# Side-chain swaps in a nanobody against an HPt domain-containing protein

The target is an HPt domain-containing protein from Gammaproteobacteria.

Target sequence: MRTFDLTAALGDRANQPEISRLLVAQLMTSNNEDTRKLRRAQEREQTQELNELAHRLAGMASLIHAHAVERACHQLEIACGESSVRKLADAVDDLVTALGELQCELHDWMTMTAPQGTAKS

Starting nanobody, numbered sequentially along the chain: QVQLQESGGGLVQAGGSLRLSCAASGRTDGVKIMAWFRQTPGKEREFVAAIFLRSGKTLYADSVKGRLTISRGNAKNTVSLQMNVLKPDDTAVYYCAALDIDDSIIEVYWGQGTQVTVSS

In silico complex, binder last:
Amino acid sequence: MRTFDLTAALGDRANQPEISRLLVAQLMTSNNEDTRKLRRAQEREQTQELNELAHRLAGMASLIHAHAVERACHQLEIACGESSVRKLADAVDDLVTALGELQCELHDWMTMTAPQGTAKS
Amino acid sequence: QVQLQESGGGLVQAGGSLRLSCAASGRTDGVKIMAWFRQTPGKEREFVAAIFLRSGKTLYADSVKGRLTISRGNAKNTVSLQMNVLKPDDTAVYYCAALDIDDSIIEVYWGQGTQVTVSS
Repeated sequence: MRTFDLTAALGDRANQPEISRLLVAQLMTSNNEDTRKLRRAQEREQTQELNELAHRLAGMASLIHAHAVERACHQLEIACGESSVRKLADAVDDLVTALGELQCELHDWMTMTAPQGTAKS
Repeated sequence: QVQLQESGGGLVQAGGSLRLSCAASGRTDGVKIMAWFRQTPGKEREFVAAIFLRSGKTLYADSVKGRLTISRGNAKNTVSLQMNVLKPDDTAVYYCAALDIDDSIIEVYWGQGTQVTVSS
């Protein structure tokens, strides 16, 4: 059972497997970029940027029903409103972990749905 | 709202080449991917190639690998499809598609299509 839902994002277009594959490929790229942005903002103690990243990531996570990422984003937003460096760091780590888990599932989806007969690059 | 304009289709003999172009206009800020699909009468639309506009990463259908090349054009939000060693089986209407992806909505826009006919 997957922790994301392409039908929620694409509606009837989810019946076009190549559109779904393009969406998943874009999500995997965005997740890598967002993980780097989160780590950079944490490293630079940019709490406002962390809050804005969490808010935008929550929107995308909601769109594809990635509930674990969405919950981690909300916890990071809460932590950004509190003056605890430790709670903020823990919330960022939890979000990065949730994104990593989603990334593995997206990768598995791409592998399972790859066209038969081509296994190189 | 995104509008797509294809160009470059036509008639070519087998073994020949064509270059298709597609330009996106309107509200293009969220367009992350542009792609080519093709369709022959009585069949469903078939994926041909896609390009991720920021990174330049490309994806191809197996049936066209090595013969067709998608690339970013010189103008912003323009892509082209270089088609080499064309076969009669490549005869189709070629459609440009743009995937507009932001943090609250995903939308797919299609062009009107351009006919490619490969004669033997």

All structures and outcomes here are computed predictions of the interface, untested by experiment.

## Trial 1: E107D

The CDR3 swap E107D comes out far behind the starting design in the prediction. E107 only grazes target R13, yet with aspartate the nanobody has no reliable pose. The charge is unchanged, so the shorter reach may be the problem. The starting design remains the parent, the best design so far, on which the next trial builds.

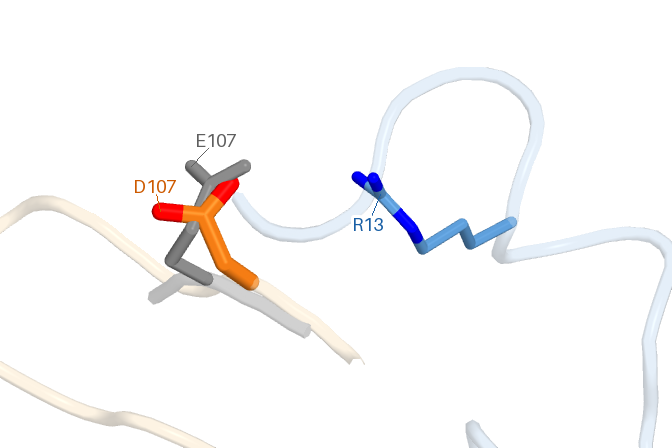
E107D beside target R13, with the old side chain gray, the new one orange and the target blue. Here and below, any dashes link polar atoms that lie close in one sampled model; the text counts only contacts that most of the models share.

## Trial 2: A50Y, F52Y and D103E

Together, A50Y, F52Y and D103E come out far behind in the prediction. In the parent, A50 rests on target L22, F52 lies against target A25 and Q26, and D103 forms a backbone hydrogen bond with target M60. The variant cannot be placed with confidence. Every swap adds bulk, so crowding is plausible, but no individual swap can be blamed.

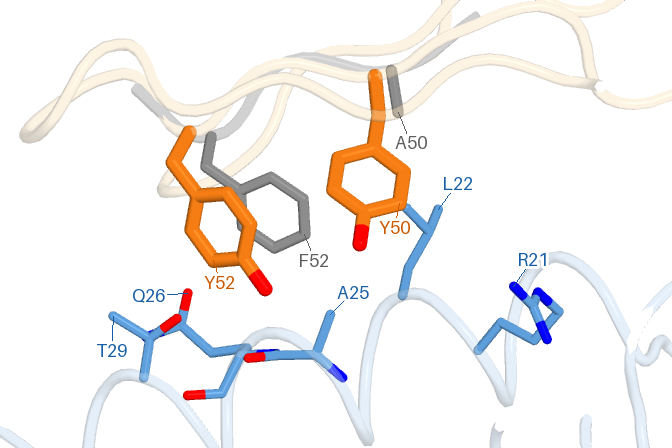
F52Y and A50Y with target R21, L22, A25, Q26 and T29.

## Trial 3: F52L

With F52L in CDR2, the prediction falls far behind the parent. The phenylalanine ring covers A25 and Q26 on a target helix, and leucine yields no dependable pose. Both are hydrophobic, which suggests that the flat shape of the ring matters too.

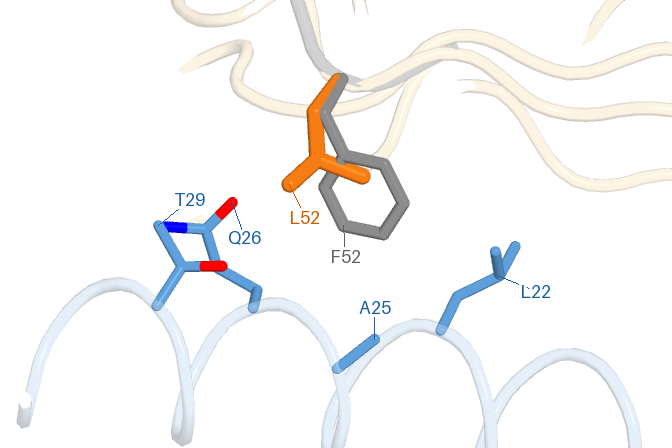
F52L laid onto the parent's pose, with target L22, A25, Q26 and T29.

## Trial 4: I33S, R54E and S55Q

The combination of I33S, R54E and S55Q comes out ahead in the prediction. In CDR1, position 33 trades packing against target L22 for a hydrogen bond to target Q26. In CDR2, reversing the charge at 54 moves its salt bridge from target E33 to K37, and Q55 reaches target T29 where serine had no lasting contact.

Elsewhere, binder L99 gains target L23 and Q26, while binder I101 loses Q26. The new side chains appear to suit this polar stretch of helix, though their contributions cannot be separated here. All three pass into the new parent.

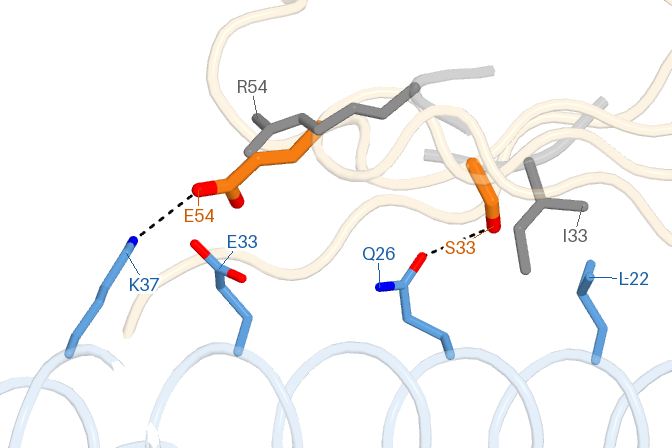
I33S and R54E with target L22, Q26, E33 and K37.

## Trial 5: F52W

F52W lands far behind the parent in the prediction. F52 now lies across target A25, Q26 and T29, and tryptophan leaves the pose uncertain. Being aromatic is apparently not enough, perhaps because the larger double ring does not fit the same space.

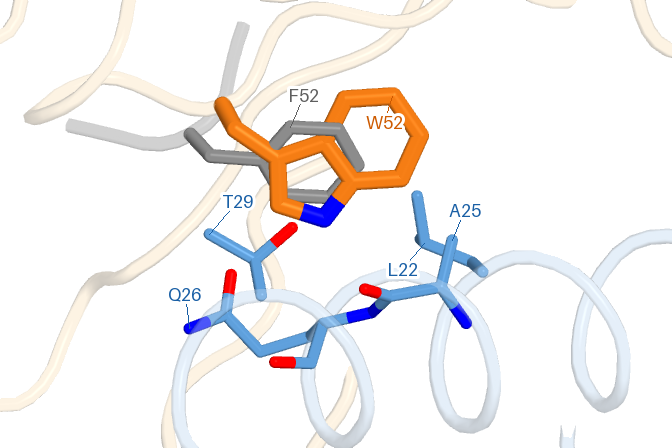
F52W with target L22, A25, Q26 and T29.

## Trial 6: E107F

The prediction puts E107F behind the parent. E107 by now forms a salt bridge with target R13, whereas phenylalanine makes no persistent contact. An aromatic ring can stack against arginine, but here it seems to offer nothing in place of the charge pair.

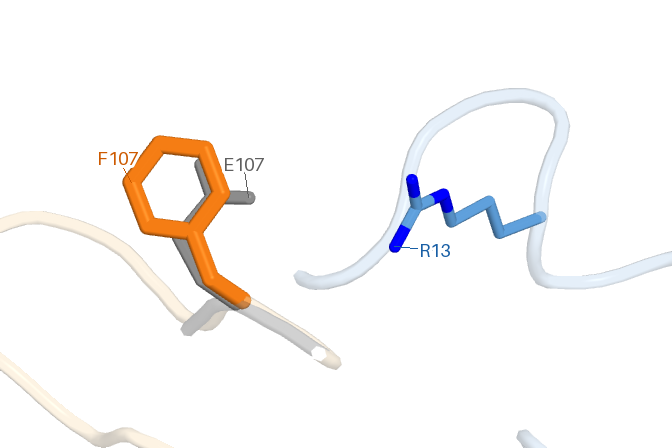
E107F beside target R13.

## Trial 7: I106V

I106V, in CDR3, comes out far ahead in the prediction and joins the parent. Isoleucine and valine both nestle against target L10, L23 and L63, and both make a backbone hydrogen bond to target R13. The contacts therefore do not explain the gain. Valine, smaller by a methylene group, may simply sit more comfortably among the leucines.

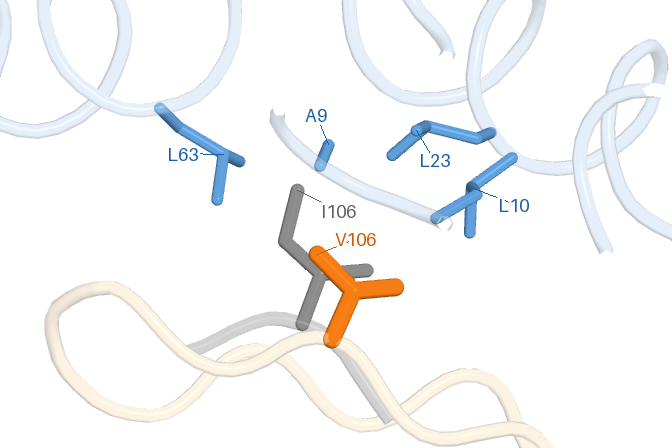
I106V with target A9, L10, L23 and L63.

## Trial 8: Q55S, K57T and L59I

Making Q55S, K57T and L59I together leaves the design far behind in the prediction. In the parent, Q55 lies along target T29, S30 and E33, K57 also meets T29, and L59 skims target A25. No convincing pose emerges for the variant. Shorter side chains at 55 and 57 may fail to reach the helix, although L59I could also contribute.

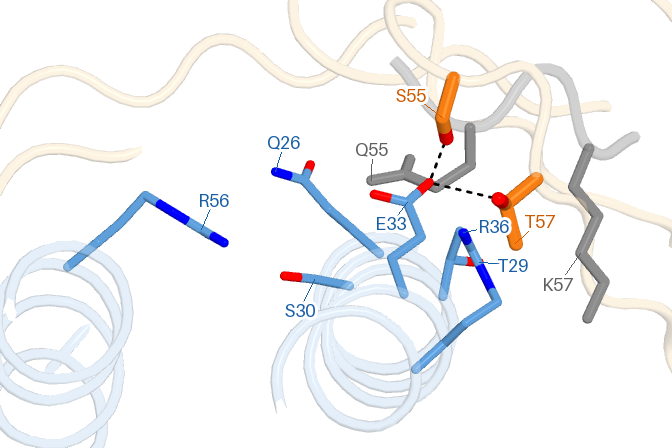
Q55S and K57T with target residues including T29, S30 and E33.

## Trial 9: F52Y, Q55S and E107N

F52Y, Q55S and E107N jointly come out far behind in the prediction. They add a hydroxyl to the ring over target A25, Q26 and T29, shorten the side chain reaching target S30 and E33, and remove the charge paired with target R13. Any of these could account for the lack of a reliable pose.

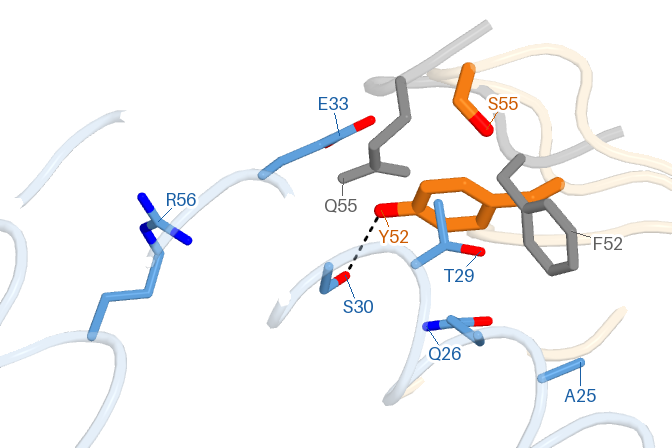
F52Y and Q55S with target residues including A25, Q26, T29, S30 and E33.

## Trial 10: Q55S

On its own, Q55S falls far behind the parent in the prediction. Glutamine fits against target T29, S30 and E33, while serine only brushes T29 and E33. This reversal isolates a swap from trial 4 and shows that Q55 matters in the present parent, probably because it is long enough to span the gap.

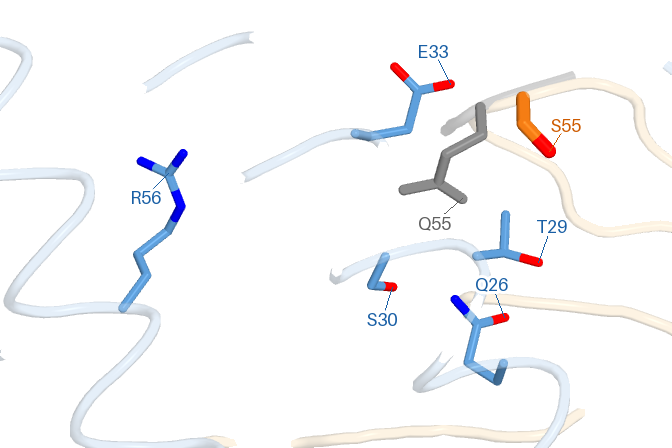
Q55S with target Q26, T29, S30, E33 and R56.

## Trial 11: V108L

V108L moves the design ahead in the prediction and is carried forward. Valine contacts target I19; leucine keeps that contact and adds target E18. Leucine branches farther from the backbone, and the extra reach likely helps. Even a charged residue such as glutamate offers a short hydrocarbon stem for packing.

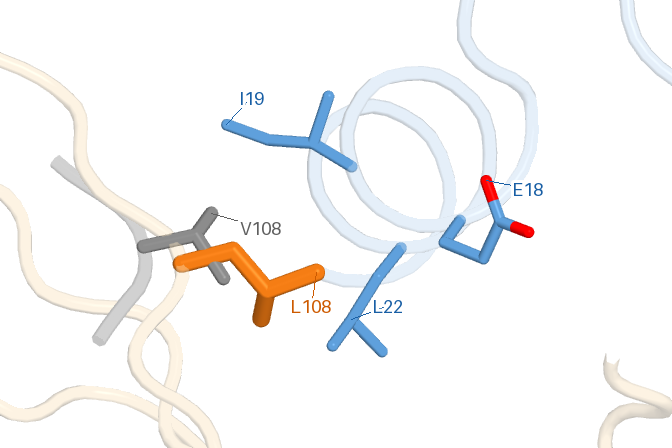
V108L with target E18, I19 and L22.

## Trial 12: K57R, L99H and L108V

With K57R, L99H and L108V, the design comes out far behind in the prediction. The parent sets K57 against target T29, L99 against target L22, L23 and Q26, and L108 against target E18 and I19. The variant's placement is uncertain. L108V undoes the previous gain, and polar histidine may suit the target leucines poorly, but the effects are entangled.

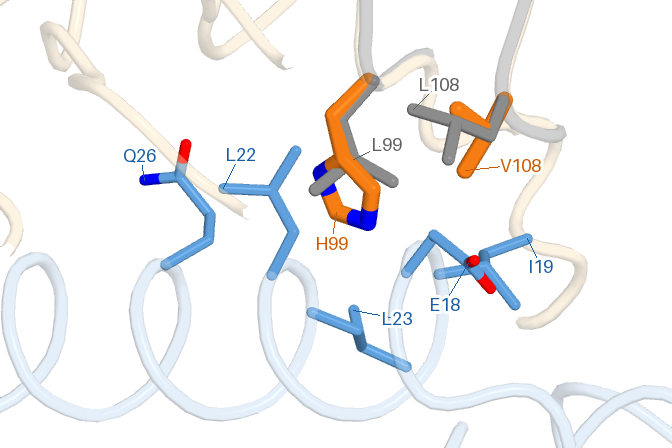
L99H and L108V laid onto the parent's pose, with target E18, I19, L22, L23 and Q26.

## Trial 13: V106R

In the prediction, V106R ends up far behind the parent. V106 occupies a hydrophobic patch formed by target L10, I19, L23 and L63, and arginine gives no trustworthy pose. A long, charged side chain is probably costly to bury there, especially near the positive target R13.

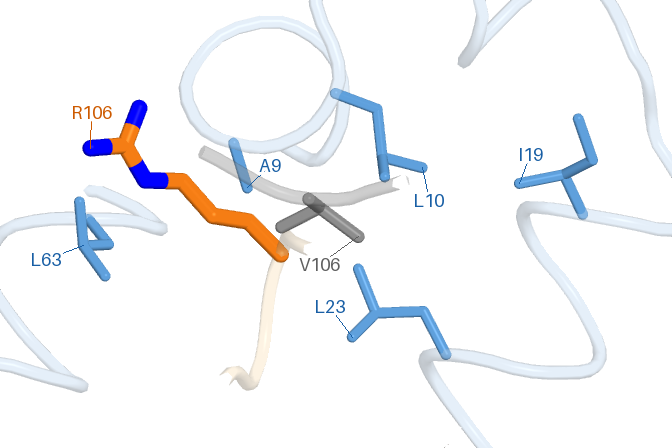
V106R with target A9, L10, I19, L23 and L63.

## Trial 14: L59K

The CDR2 swap L59K comes out far behind in the prediction. Leucine makes only glancing contact with target A25, and lysine is similarly marginal against target A25, M110 and K120. Such faint contacts do not explain so large a loss.

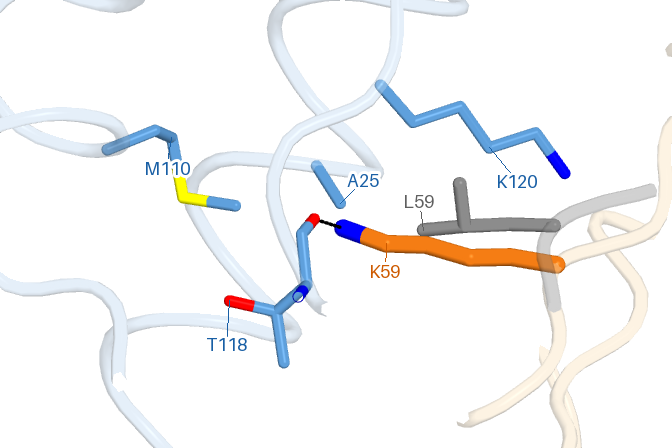
L59K with target A25, M110, T118 and K120.

## Trial 15: F52K, V106F and E107Q

The prediction places F52K, V106F and E107Q, made together, far behind the parent. Lysine replaces the ring over target A25, Q26 and T29, phenylalanine adds bulk at the target's leucine patch, and glutamine cannot keep the salt bridge to target R13. No dependable pose results, and each swap is a plausible cause.

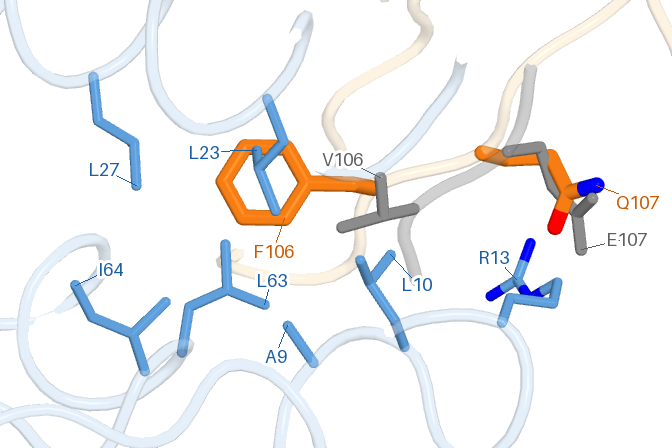
V106F and E107Q laid onto the parent's pose, with target residues including L10, R13, L23 and L63.

## Trial 16: L59F

L59F drops far behind the parent in the prediction. Phenylalanine loses leucine's light touch on target A25, the pose shifts, and binder L108 and W110 both part from target E18. Since lysine also fares badly here, L59 may support the interface indirectly, perhaps by helping to position its neighbours.

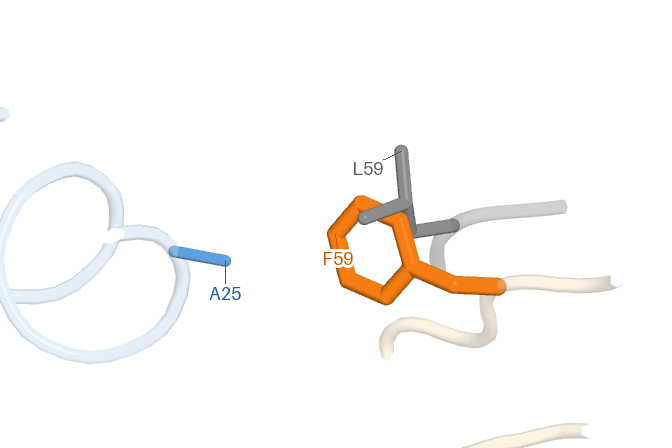
L59F beside target A25.

## Trial 17: K57E, S104A and E107L

As a set, K57E, S104A and E107L come out far behind in the prediction. Position 57 still meets target T29, and position 104 still grazes target L63. Leucine at 107, however, gives up the salt bridge to target R13, and binder L108 loses target E18. The missing bridge echoes trial 6, though the other swaps may add to the cost.

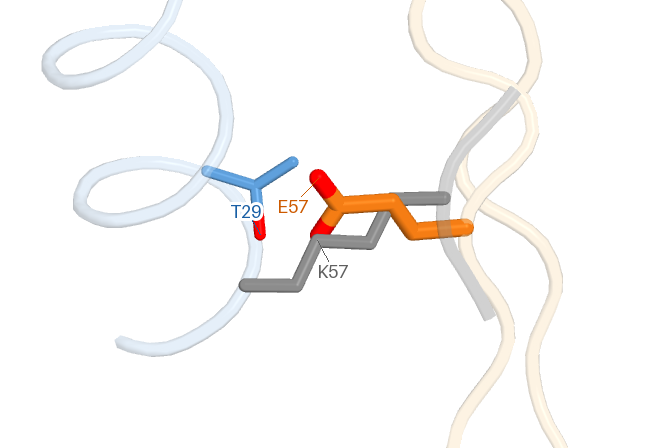
K57E beside target T29.

## Trial 18: L108I

L108I leaves the prediction far behind the parent. Isoleucine keeps target I19 but loses target E18, and a new contact between binder A35 and target L22 does not compensate. Like valine, isoleucine branches next to the backbone, which supports the idea that leucine's shape suits this site.

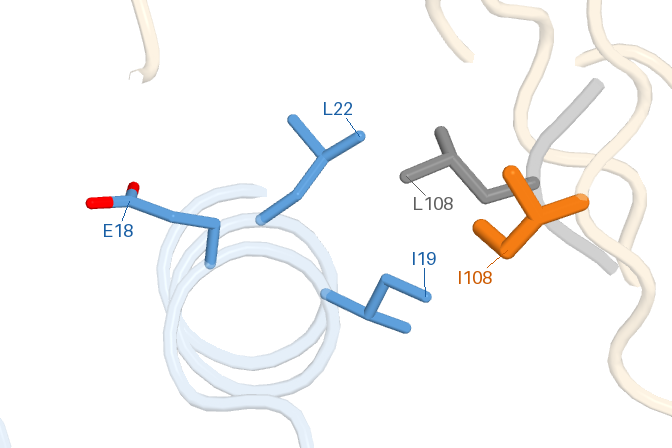
L108I with target E18, I19 and L22.

## The resulting design

The best design is the parent established in trial 11, carrying I33S, R54E, S55Q, I106V and V108L. It comes out far ahead of the start in the prediction, with a confidently modelled interface.

Final sequence: QVQLQESGGGLVQAGGSLRLSCAASGRTDGVKSMAWFRQTPGKEREFVAAIFLEQGKTLYADSVKGRLTISRGNAKNTVSLQMNVLKPDDTAVYYCAALDIDDSIVELYWGQGTQVTVSS

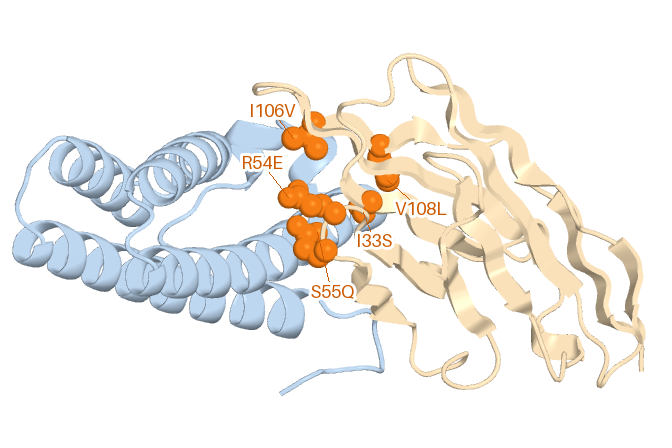
The whole final complex, with the target pale blue, the binder pale orange and side chains that differ from the start as orange spheres.

## What this target wants from a binder

The predictions favor closely fitted hydrophobic side chains in CDR3: a small valine at 106 against target L10, I19, L23 and L63, and leucine at 108 across target E18 and I19. Between them, they favor glutamate at 107 to pair with target R13. Binder L99 covers target L22, L23 and Q26, though it is never varied alone.

In CDR2, they favor phenylalanine at 52 over target A25, Q26 and T29, and glutamine at 55, which in the final model lies against target T29 and E33 and hydrogen-bonds to target S30. Binder S33 and E54 add polar links to target Q26 and K37, respectively, but are supported only as part of a group.

The predictions argue against leucine or tryptophan at 52, serine at 55, arginine at 106, a shorter or uncharged residue at 107, and branching next to the backbone at 108. They also favor keeping L59 despite its minimal contact. At this modelled interface, length and shape count even between chemically similar side chains.